Substitutions in a nanobody designed against 3-oxoacyl-[acyl-carrier-protein] reductase

Target, 3-oxoacyl-[acyl-carrier-protein] reductase from Pseudomonadota: MNPQISSWHDKRVWVIGASTGIGAATAQKLLAQGARVALSARRPELLAMVADGHPNALIAVLDIVDHASVSAAHTLIMQQWQGIDLVLIIAGGYHEMRADSFDLSAAYRLIDLNIRGTYNCLDLVLPTLLAQGNGGIGIVASVAGYSGLPKALIYGPTKAALINLCESLYIDLHPRGIGAYLINPGFVETPLTAGNDFPMPAMISANEAAQELLHGLERGQFHIHFPRRFTNILRILRLLPYRLYFWLIHKGTGL

Starting nanobody, numbered sequentially along the chain: QVQLVESVGGLVQPGDSLRLSCAASGPISSSTPLAWFRQVPGKEREFVSHILDEEHTRYADSVEGRFTISRDSAKRTVYLQMNTLAPEDTAAYYCAAIKYEIPNGVVAKRIYSWGQGTLVTVSS

Predicted complex (target, then binder):
């Protein structure tokens, strides 16, 4: 178990992927609760709107696939805060893909964003947290990383890699008093334009996701997953023999 | 210099809807947030809503769920759809352009252009 957080007041939280979705909602809730929040993403105009002039907000523009930009953002934050209490890596992307539409270029872009980008962040964050001997790091993966799902030919494997990474981070960091948090949301809202034939109950709003994420951090959970009814079903499916697993996935998705 | 021109407001009854528009001209980009403020006589202007794009909107608590802000595809016209109007919504409504500056990572928000305002009256 990770250390509990009883108050966000004056906590120094770096939210990477803060311009949209769960990241934006999380940054806003943290600011409202008195945290000092560094907001990072590619587009400064989006970050500025999320922060909306809040005095505790710090904008640190970066592109996670560009290591130099992550290094520059880290330098800015350390100059202002001289330490970090929590880093949340929420940045990532999704690209729907099935075997009959395999696109190698899109696959490499998603791997670069979800995996390589995460490692770029780790390169800057881990030495900082280890030198401090305190703090924590949270990484947003996905329920799609638990087991193979339709339409997630590349996305699922990248999120599975992040799940495994978080487990390893916990093993290494827990003895050092440093928190490691795995955050697995259900499928995120925004049904793009393509008629959604993948069944719910993965419809969770960014605000609901942010609330559940913060609640899990406050309680010191390692595995923060929500909504729990849906995610627990998927966790149980991981234990099934493949014949039953594939039959149930087909029955539940129609794919 | 950015110039903002609001549509004509109106007189409506409680429960009615009204749609305001604001046309922006001059040096404005799709990255320039546009906003609506309102002012009841004798009080300070208060924030109503702002928008950068369809995924980046914000509303004051007093209007959330009733008002919807939107922006055209050319991003030069902003709209405020006001539903379920009540007498307390009576005010002069102003369109505004927001500028965010980020010196050394710190956000400074200011309104650098205001429209002339348009009166919306909801009969009591």
């Amino acid at each position: 178990m990770n250390p509990q957080i009883s108050s966000w007041h004056d906590k120094r939280v770096w939210v990477i992927g803060a311009s949209t979705g769960i990241g934006a909602a999380t940054a806003q809730k943290l600011l409202a609760q008195g945290a000092r929040v560094a907001l990072s993403a590619r587009r400064p105009e989006l970050l500025a709107m999320v922060a909306d002039g809040h005095p505790n907000a710090l904008i640190a523009v970066l592109d996670i696939v560009d290591h130099a930009s992550v290094s520059a953002a880290h330098t800015l934050i350390m100059q202002q805060w001289q330490g970090i209490d929590l880093v949340l890596i929420i940045a990532g992307g999704y690209h729907e893909m099935r075997a009959d539409s395999f696109d190698l270029s899109a696959a490499y872009r998603l791997i670069d964003l979800n995996i390589r980008g995460t490692y770029n962040c780790l390169d800057l964050v881990l030495p900082t947290l280890l030198a401090q001997g305190n703090g924590g790091i949270g990484i947003v993966a996905s329920v799609a990383g638990y087991s193979g799902l339709p339409k997630a030919l590349i996305y699922g494997p990248t999120k599975a890699a992040l799940i495994n990474l978080c487990e390893s981070l916990y093993i290494d960091l827990h003895p050092r008093g440093i928190g490691a948090y795995l955050i697995n949301p259900g499928f995120v809202e925004t049904p793009l334009t393509a008629g959604n034939d993948f069944p719910m109950p993965a419809m969770i709003s960014a605000n609901e996701a942010a609330q559940e994420l913060l609640h899990g951090l406050e309680r010191g959970q390692f595995h923060i997953h929500f909504p729990r009814r849906f995610t627990n079903i998927l966790r149980i499916l991981r234990l099934l023999p493949y014949r039953l697993y594939f039959w149930l996935i087909h029955k539940g998705t129609g794919l | 210099q950015v110039q903002l021109v609001e549509s004509v407001g109106g007189l409506v009854q409680p429960g009615d809807s009204l749609r305001l528009s604001c046309a922006a001209s001059g040096p404005i980009s799709s990255s320039t947030p546009l906003a609506w403020f309102r002012q009841v006589p004798g009080k300070e202007r208060e924030f109503v809503s702002h928008i950068l794009d369809e995924e980046h909107t914000r509303y004051a608590d007093s209007v959330e769920g009733r008002f919807t802000i939107s922006r055209d595809s050319a991003k030069r016209t902003v709209y405020l759809q006001m539903n379920t109007l009540a007498p307390e919504d009576t005010a002069a409504y102003y369109c505004a352009a927001i500028k965010y500056e980020i010196p050394n990572g710190v956000v400074a928000k200011r309104i650098y252009s205001w429209g002339q305002g348009t009166l919306v009256t909801v009969s009591s």

All structures and binding outcomes below were computed from predicted interfaces, and none was measured.

Round 1. The starting design received I to L at position 28, I to V at position 102 and G to Y at position 105. Binder I28 had no lasting target contact, I102 lay against target P44 and I59, and G105 formed a backbone hydrogen bond with target I59. With these in place, predicted binding was far worse. The variant could not be placed reliably on the target, so no single substitution could be blamed.

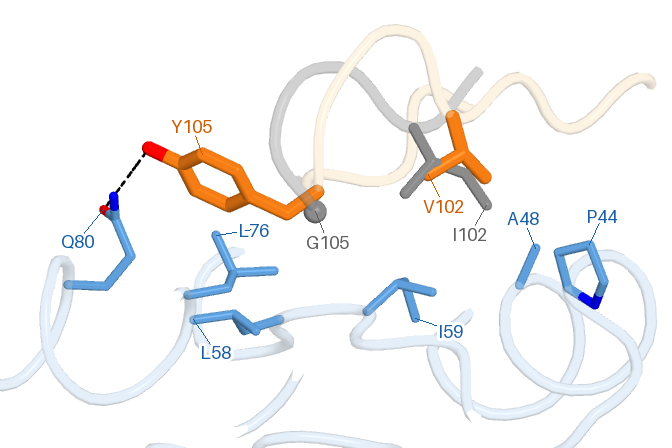
Substitutions at binder positions 102 and 105 near target P44, I59 and L76, with old side chains gray, new ones orange and target residues blue. Only one of the repeated predictions is pictured each time, with dashes for its possible hydrogen bonds; the text goes by what most predictions agree on, which may be fewer bonds.

Round 2. The substitutions were I to V at position 102 and V to A at position 107. Binder I102 touched target P44 and I59, while V107 touched target A48, G53 and I59. Relative to the parent, the pair weakened the predicted association. V102 retained only target I59, and A107 only target A48. Binder Y100 also lost its hydrogen bond to target D52, and K109 its salt bridge. Trimming both side chains may have unsettled the CDR3 loop around that acidic residue.

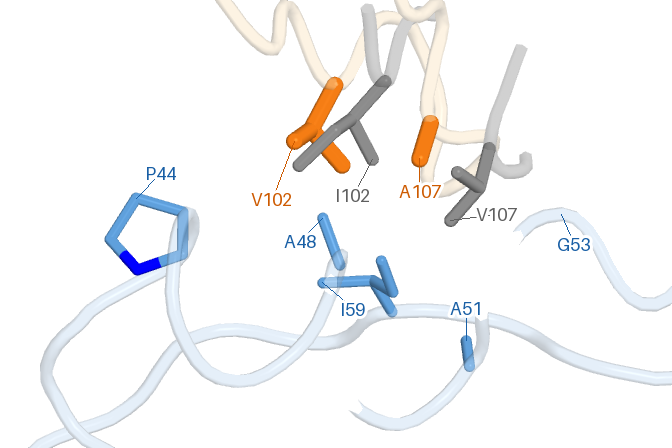
Valine at binder position 102 and alanine at 107, with target P44, A48, G53 and I59.

Round 3. E to T at position 101 joined I to V at position 102 and V to A at position 107. Binder E101 made no persistent contact, whereas I102 and V107 together covered target P44, A48, G53 and I59. Modeling suggested much looser binding than the parent's, with no dependable placement. Only T101 distinguished this variant from that of round 2, so E101 may have supported the loop's conformation.

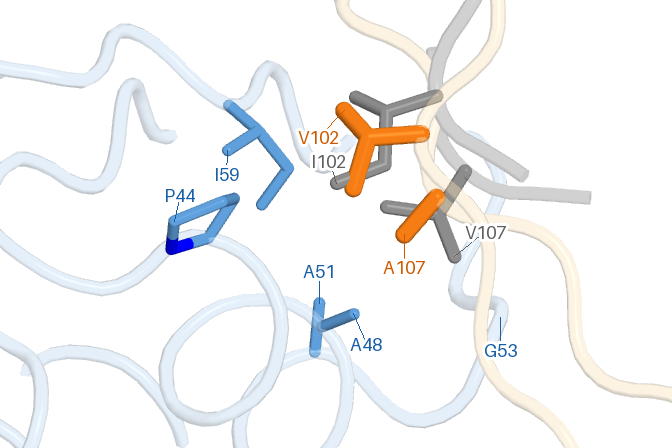
Binder substitutions at positions 102 and 107 beside target P44, A48, A51 and I59.

Round 4. This round made S to V at position 31, D to T at position 53 and Y to R at position 100. Binder S31 and D53 had no regular target contacts, but Y100 rested on target A48, M49 and D52 and hydrogen-bonded to the last. The variant was predicted to bind far more loosely, and its position was uncertain. Although arginine could in principle pair with target D52, it may have replaced the ring's nonpolar contacts poorly. The other substitutions could also have contributed.

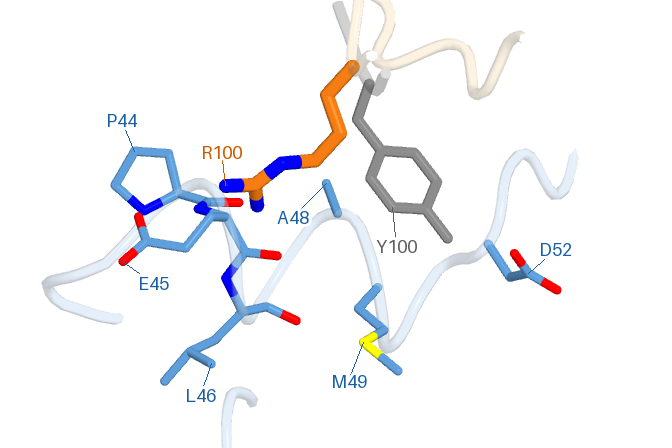
Y to R at binder position 100, overlaid on the parent's pose near target A48, M49 and D52.

Round 5. I to V at position 102 was paired with V to R at position 106. Binder I102 touched target P44 and I59, and V106 grazed target L58. The variant was expected to grip about as tightly as the parent, which was retained. R106 hydrogen-bonded to the backbone of target A57, and binder P33 and L52 reached target E45. However, V102 lost target P44, and binder H50 and Y100 lost target M49. Gains and losses apparently canceled.

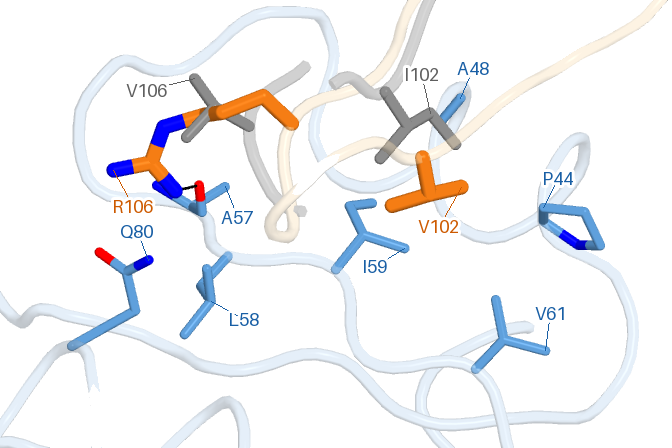
Valine at binder position 102 and arginine at 106, with target P44, A57, L58 and I59.

Round 6. The substitutions were P to V at position 33, P to V at position 103 and V to S at position 107. Neither proline contacted the target consistently, while binder V107 lay against target A48, G53 and I59. The computed verdict was stabilizing for binding, and this variant became the parent. V33 now met target M49, V103 stayed clear, and S107 only brushed its predecessor's partners. Nonpolar cover for the methionine, or greater loop freedom without the prolines, may have helped, though neither was isolated.

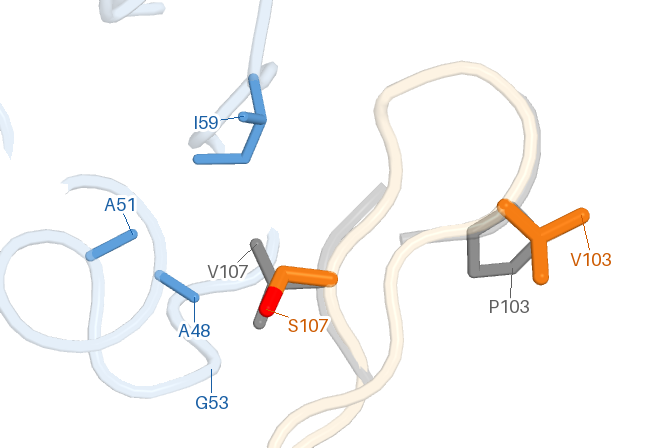
Valine at binder position 103 and serine at 107, with target A48, G53 and I59.

Round 7. I to V at position 102 and V to R at position 106 were applied to the new parent. Here binder I102 touched target P44, A48 and I59, and V106 had no stable contact. Predicted binding was better, and both substitutions were carried forward. V102 kept target P44 and I59, and R106 hydrogen-bonded to the backbone of target A57. Binder S107 gained a hydrogen bond to the backbone of target A48, while R58 and E64 reached target Q28 and N207, respectively. The same pair had been neutral in round 5, so its benefit evidently depended on the round 6 substitutions.

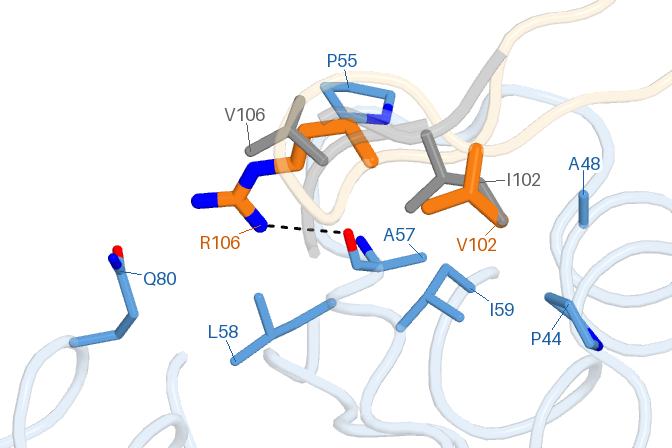
Valine at binder position 102 and arginine at 106, shown with target P44, A48, A57 and I59.

Round 8. G to Y at position 105 accompanied Y to L at position 112. Binder G105 was hydrogen-bonded, backbone to backbone, with target I59, and Y112 had no sustained contact. Relative to the parent, the pair strengthened the predicted association and was carried forward. Y105 preserved the bond to the target strand and added contact with L76 on a target helix. That nonpolar contact may have helped, but an indirect effect of L112, which stayed off the target, was not excluded. The tyrosine had also been part of round 1, so it was not in itself incompatible with the site.

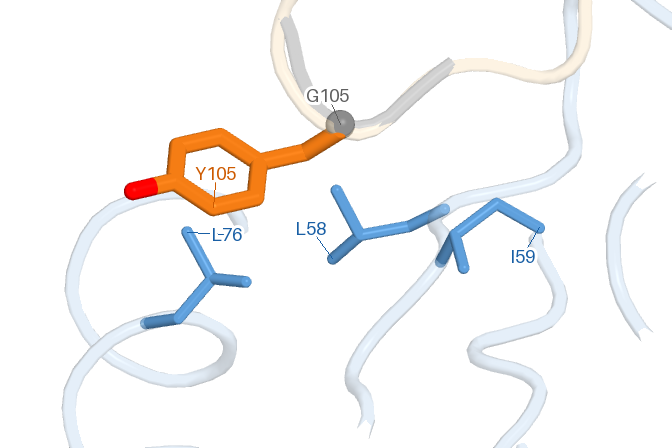
G to Y at binder position 105, beside target L58, I59 and L76.

Round 9. This round made Y to S at position 105 and R to Y at position 106. Binder Y105 engaged target I59 and L76, while R106 by now only skimmed target P55, A57, L58, I59 and Q80. The modeled complex suggested essentially unchanged binding, and the parent stayed. S105 kept the backbone bond but lost target L76, and Y106 settled against target A57 and L58. Either one ring compensated for the other, or the L76 contact mattered little.

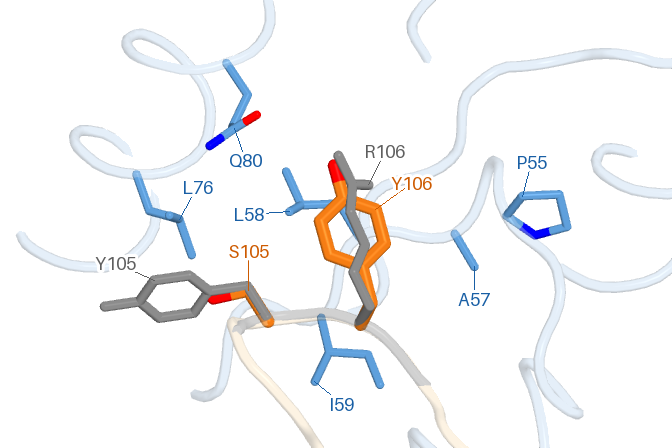
Serine at binder position 105 and tyrosine at 106, with target A57, L58, I59 and L76.

Round 10. The substitutions were L to F at position 52, R to T at position 58 and R to W at position 106. Binder L52 touched target M49, R58 touched target Q28 and formed a salt bridge with target D52, and R106 lightly contacted the target strand. The variant was predicted to bind far more loosely. F52 spread across target E45, L46 and M49, and W106 met target A57 and L58, but T58 merely grazed target Q28. The missing salt bridge was a likely cause, for which the added aromatic contacts apparently did not compensate.

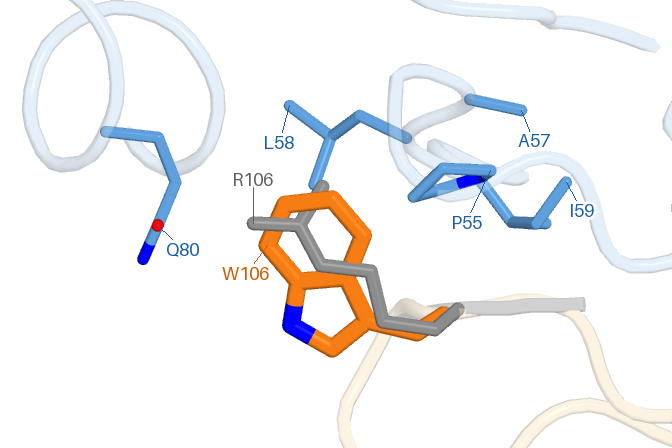
R to W at binder position 106, near target P55, A57, L58 and Q80.

Round 11. R to F at position 58 was combined with S to Y at position 107. Binder R58 engaged target Q28 and D52, while S107 sat against target A48 and A51 and hydrogen-bonded to the backbone of target A48 and G53. The expected grip was far looser than the parent's, and no reliable complex emerged. Phenylalanine could not form the salt bridge, and tyrosine was probably too large for the serine's niche. Either might have sufficed.

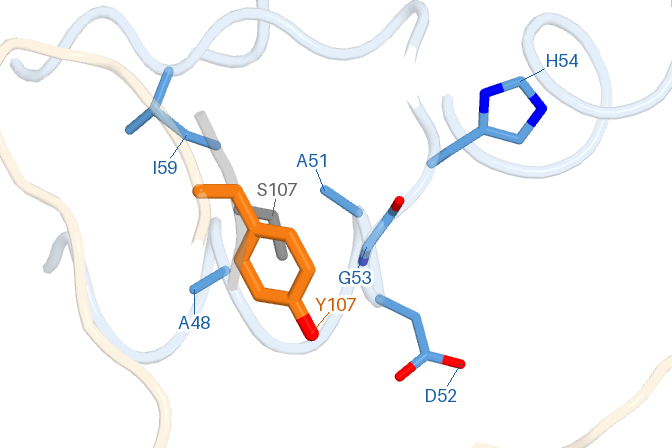
S to Y at binder position 107, among target A48, A51, D52 and G53.

Round 12. Y to F at position 105 was paired with K to M at position 109. Binder Y105 engaged target I59 and L76, and K109 formed a salt bridge with target D52. The computed verdict was destabilizing for binding. F105 reproduced the tyrosine's contacts, whereas uncharged M109 hardly reached target D52. Loss of the charge pair was therefore the likelier explanation.

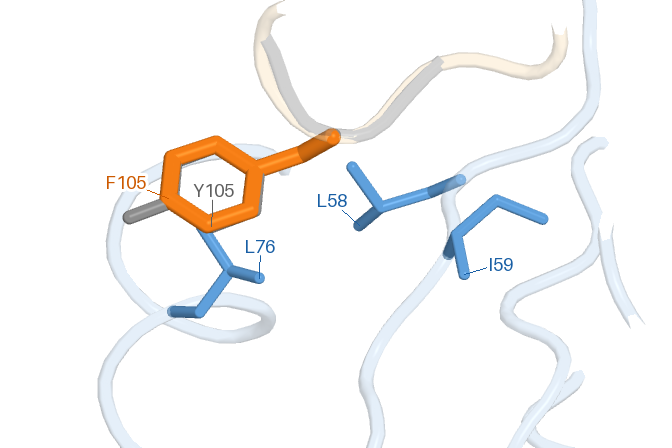
Y to F at binder position 105, beside target L58, I59 and L76.

Round 13. The substitutions were V to E at position 33 and Y to V at position 105. Binder V33 lay against target M49, and Y105 engaged target I59 and L76. With these in place, predicted binding was far worse. E33 still touched target M49, and V105 kept the tyrosine's partners while adding target L58, so lost contacts did not explain the result. Placing a carboxylate against methionine, near acidic target E45 and D52, may have been costly.

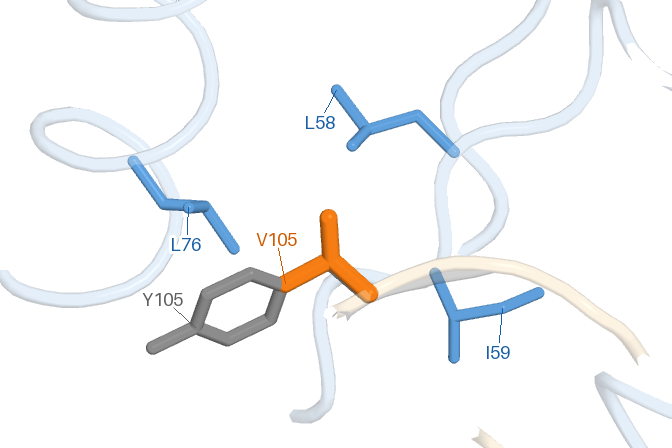
Y to V at binder position 105, with target L58, I59 and L76.

Round 14. This round made R to Y at position 58, Y to G at position 105 and R to V at position 106. Binder R58 engaged target Q28 and D52, Y105 engaged target I59 and L76, and R106 skimmed the target strand. Relative to the parent, these greatly weakened the predicted association. Y58 instead touched target M49 and V50 and hydrogen-bonded to the backbone of target S19. G105 kept only its backbone bond, V106 made no lasting contact, and binder S107 lost its hydrogen bond to target A48. Removing a salt bridge while restoring two starting residues probably compounded the loss.

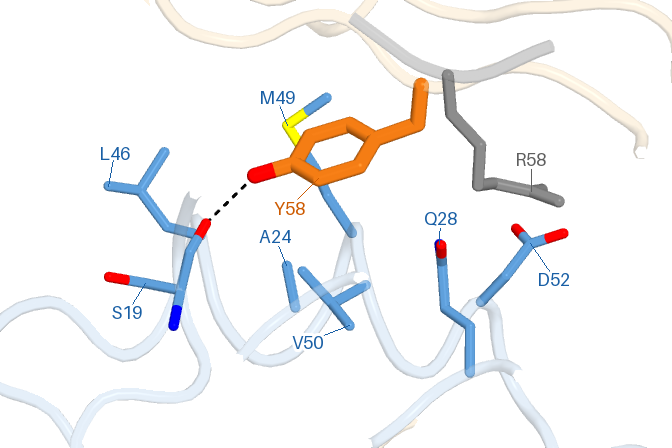
R to Y at binder position 58, near target S19, Q28, M49, V50 and D52.

Round 15. Y to K at position 100 accompanied Y to T at position 105. Binder Y100 contacted target A48, M49 and D52, and Y105 contacted target I59 and L76. Modeling suggested much looser binding, without a trustworthy placement. As in round 4, a positive side chain may have been a poor replacement for the ring at position 100. A contribution from T105, which branches near the backbone as valine does, remained possible.

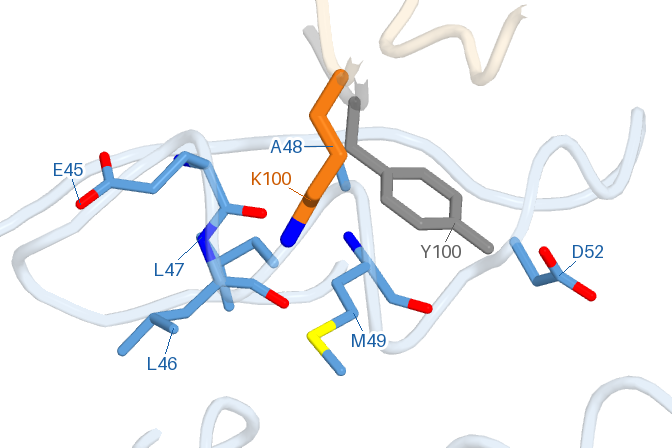
Y to K at binder position 100, overlaid on the parent's pose near target A48, M49 and D52.

Round 16. The substitutions were I to L at position 51 and E to V at position 55. Binder I51 just reached target M49, and E55 rested on target P191. The variant was predicted to bind far more loosely. L51 had no persistent contact, and V55 met target E189. Binder H50 lost target M49, while H56 left target L46 for G21. These shifts suggested that CDR2 had been displaced, though which substitution moved it was unclear.

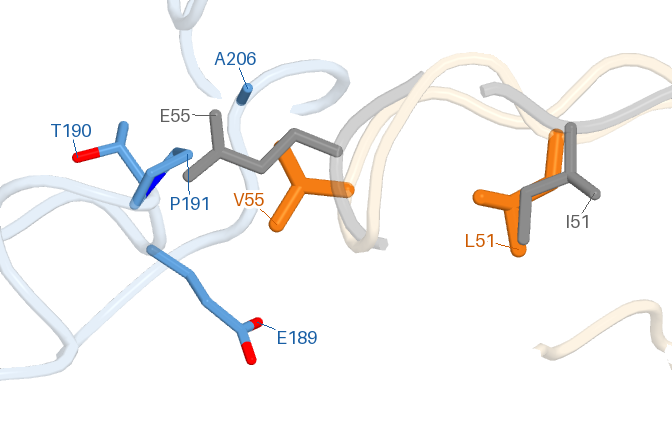
Leucine at binder position 51 and valine at 55, with the parent overlaid on the variant's pose near target E189, T190 and P191.

The best design was that of round 8, which had a confidently modeled interface and far better predicted binding than the start. It carried V33, V102, V103, Y105, R106, S107 and L112.

Final sequence: QVQLVESVGGLVQPGDSLRLSCAASGPISSSTVLAWFRQVPGKEREFVSHILDEEHTRYADSVEGRFTISRDSAKRTVYLQMNTLAPEDTAAYYCAAIKYEVVNYRSAKRILSWGQGTLVTVSS

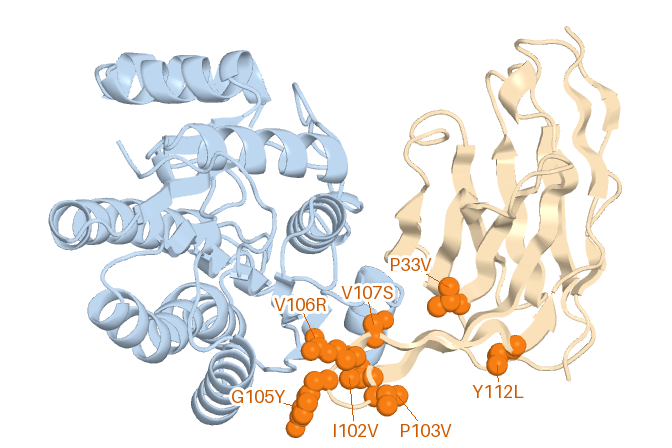
The final complex, with the target pale blue, the binder pale orange and side chains differing from the start as orange spheres.

The predictions favored a binder centered on M49 and D52 of the target. Target M49 was surrounded by nonpolar or ring side chains at binder positions 33, 50, 52 and 100, with binder H56 nearby against target T20 and L46. Target D52 was held by positive charges at binder positions 58 and 109 and by a hydrogen bond from Y100. Every variant that replaced one of these three D52 partners had weaker predicted binding, although each also carried other substitutions.

Along CDR3, the predictions favored a compact nonpolar residue at position 102 against target P44 and I59, and a small hydrogen-bonding serine at 107 beside target A48 and G53. Position 105 supplied a backbone bond to target I59 and allowed more variety: tyrosine with arginine at 106 fared about as well as serine with tyrosine at 106. On the same evidence, the changes to avoid were loss of either salt bridge, a charge at position 33 or 100, bulk at 107, and disturbance of binder I51, E55 or E101, which seemed to matter despite limited direct contact.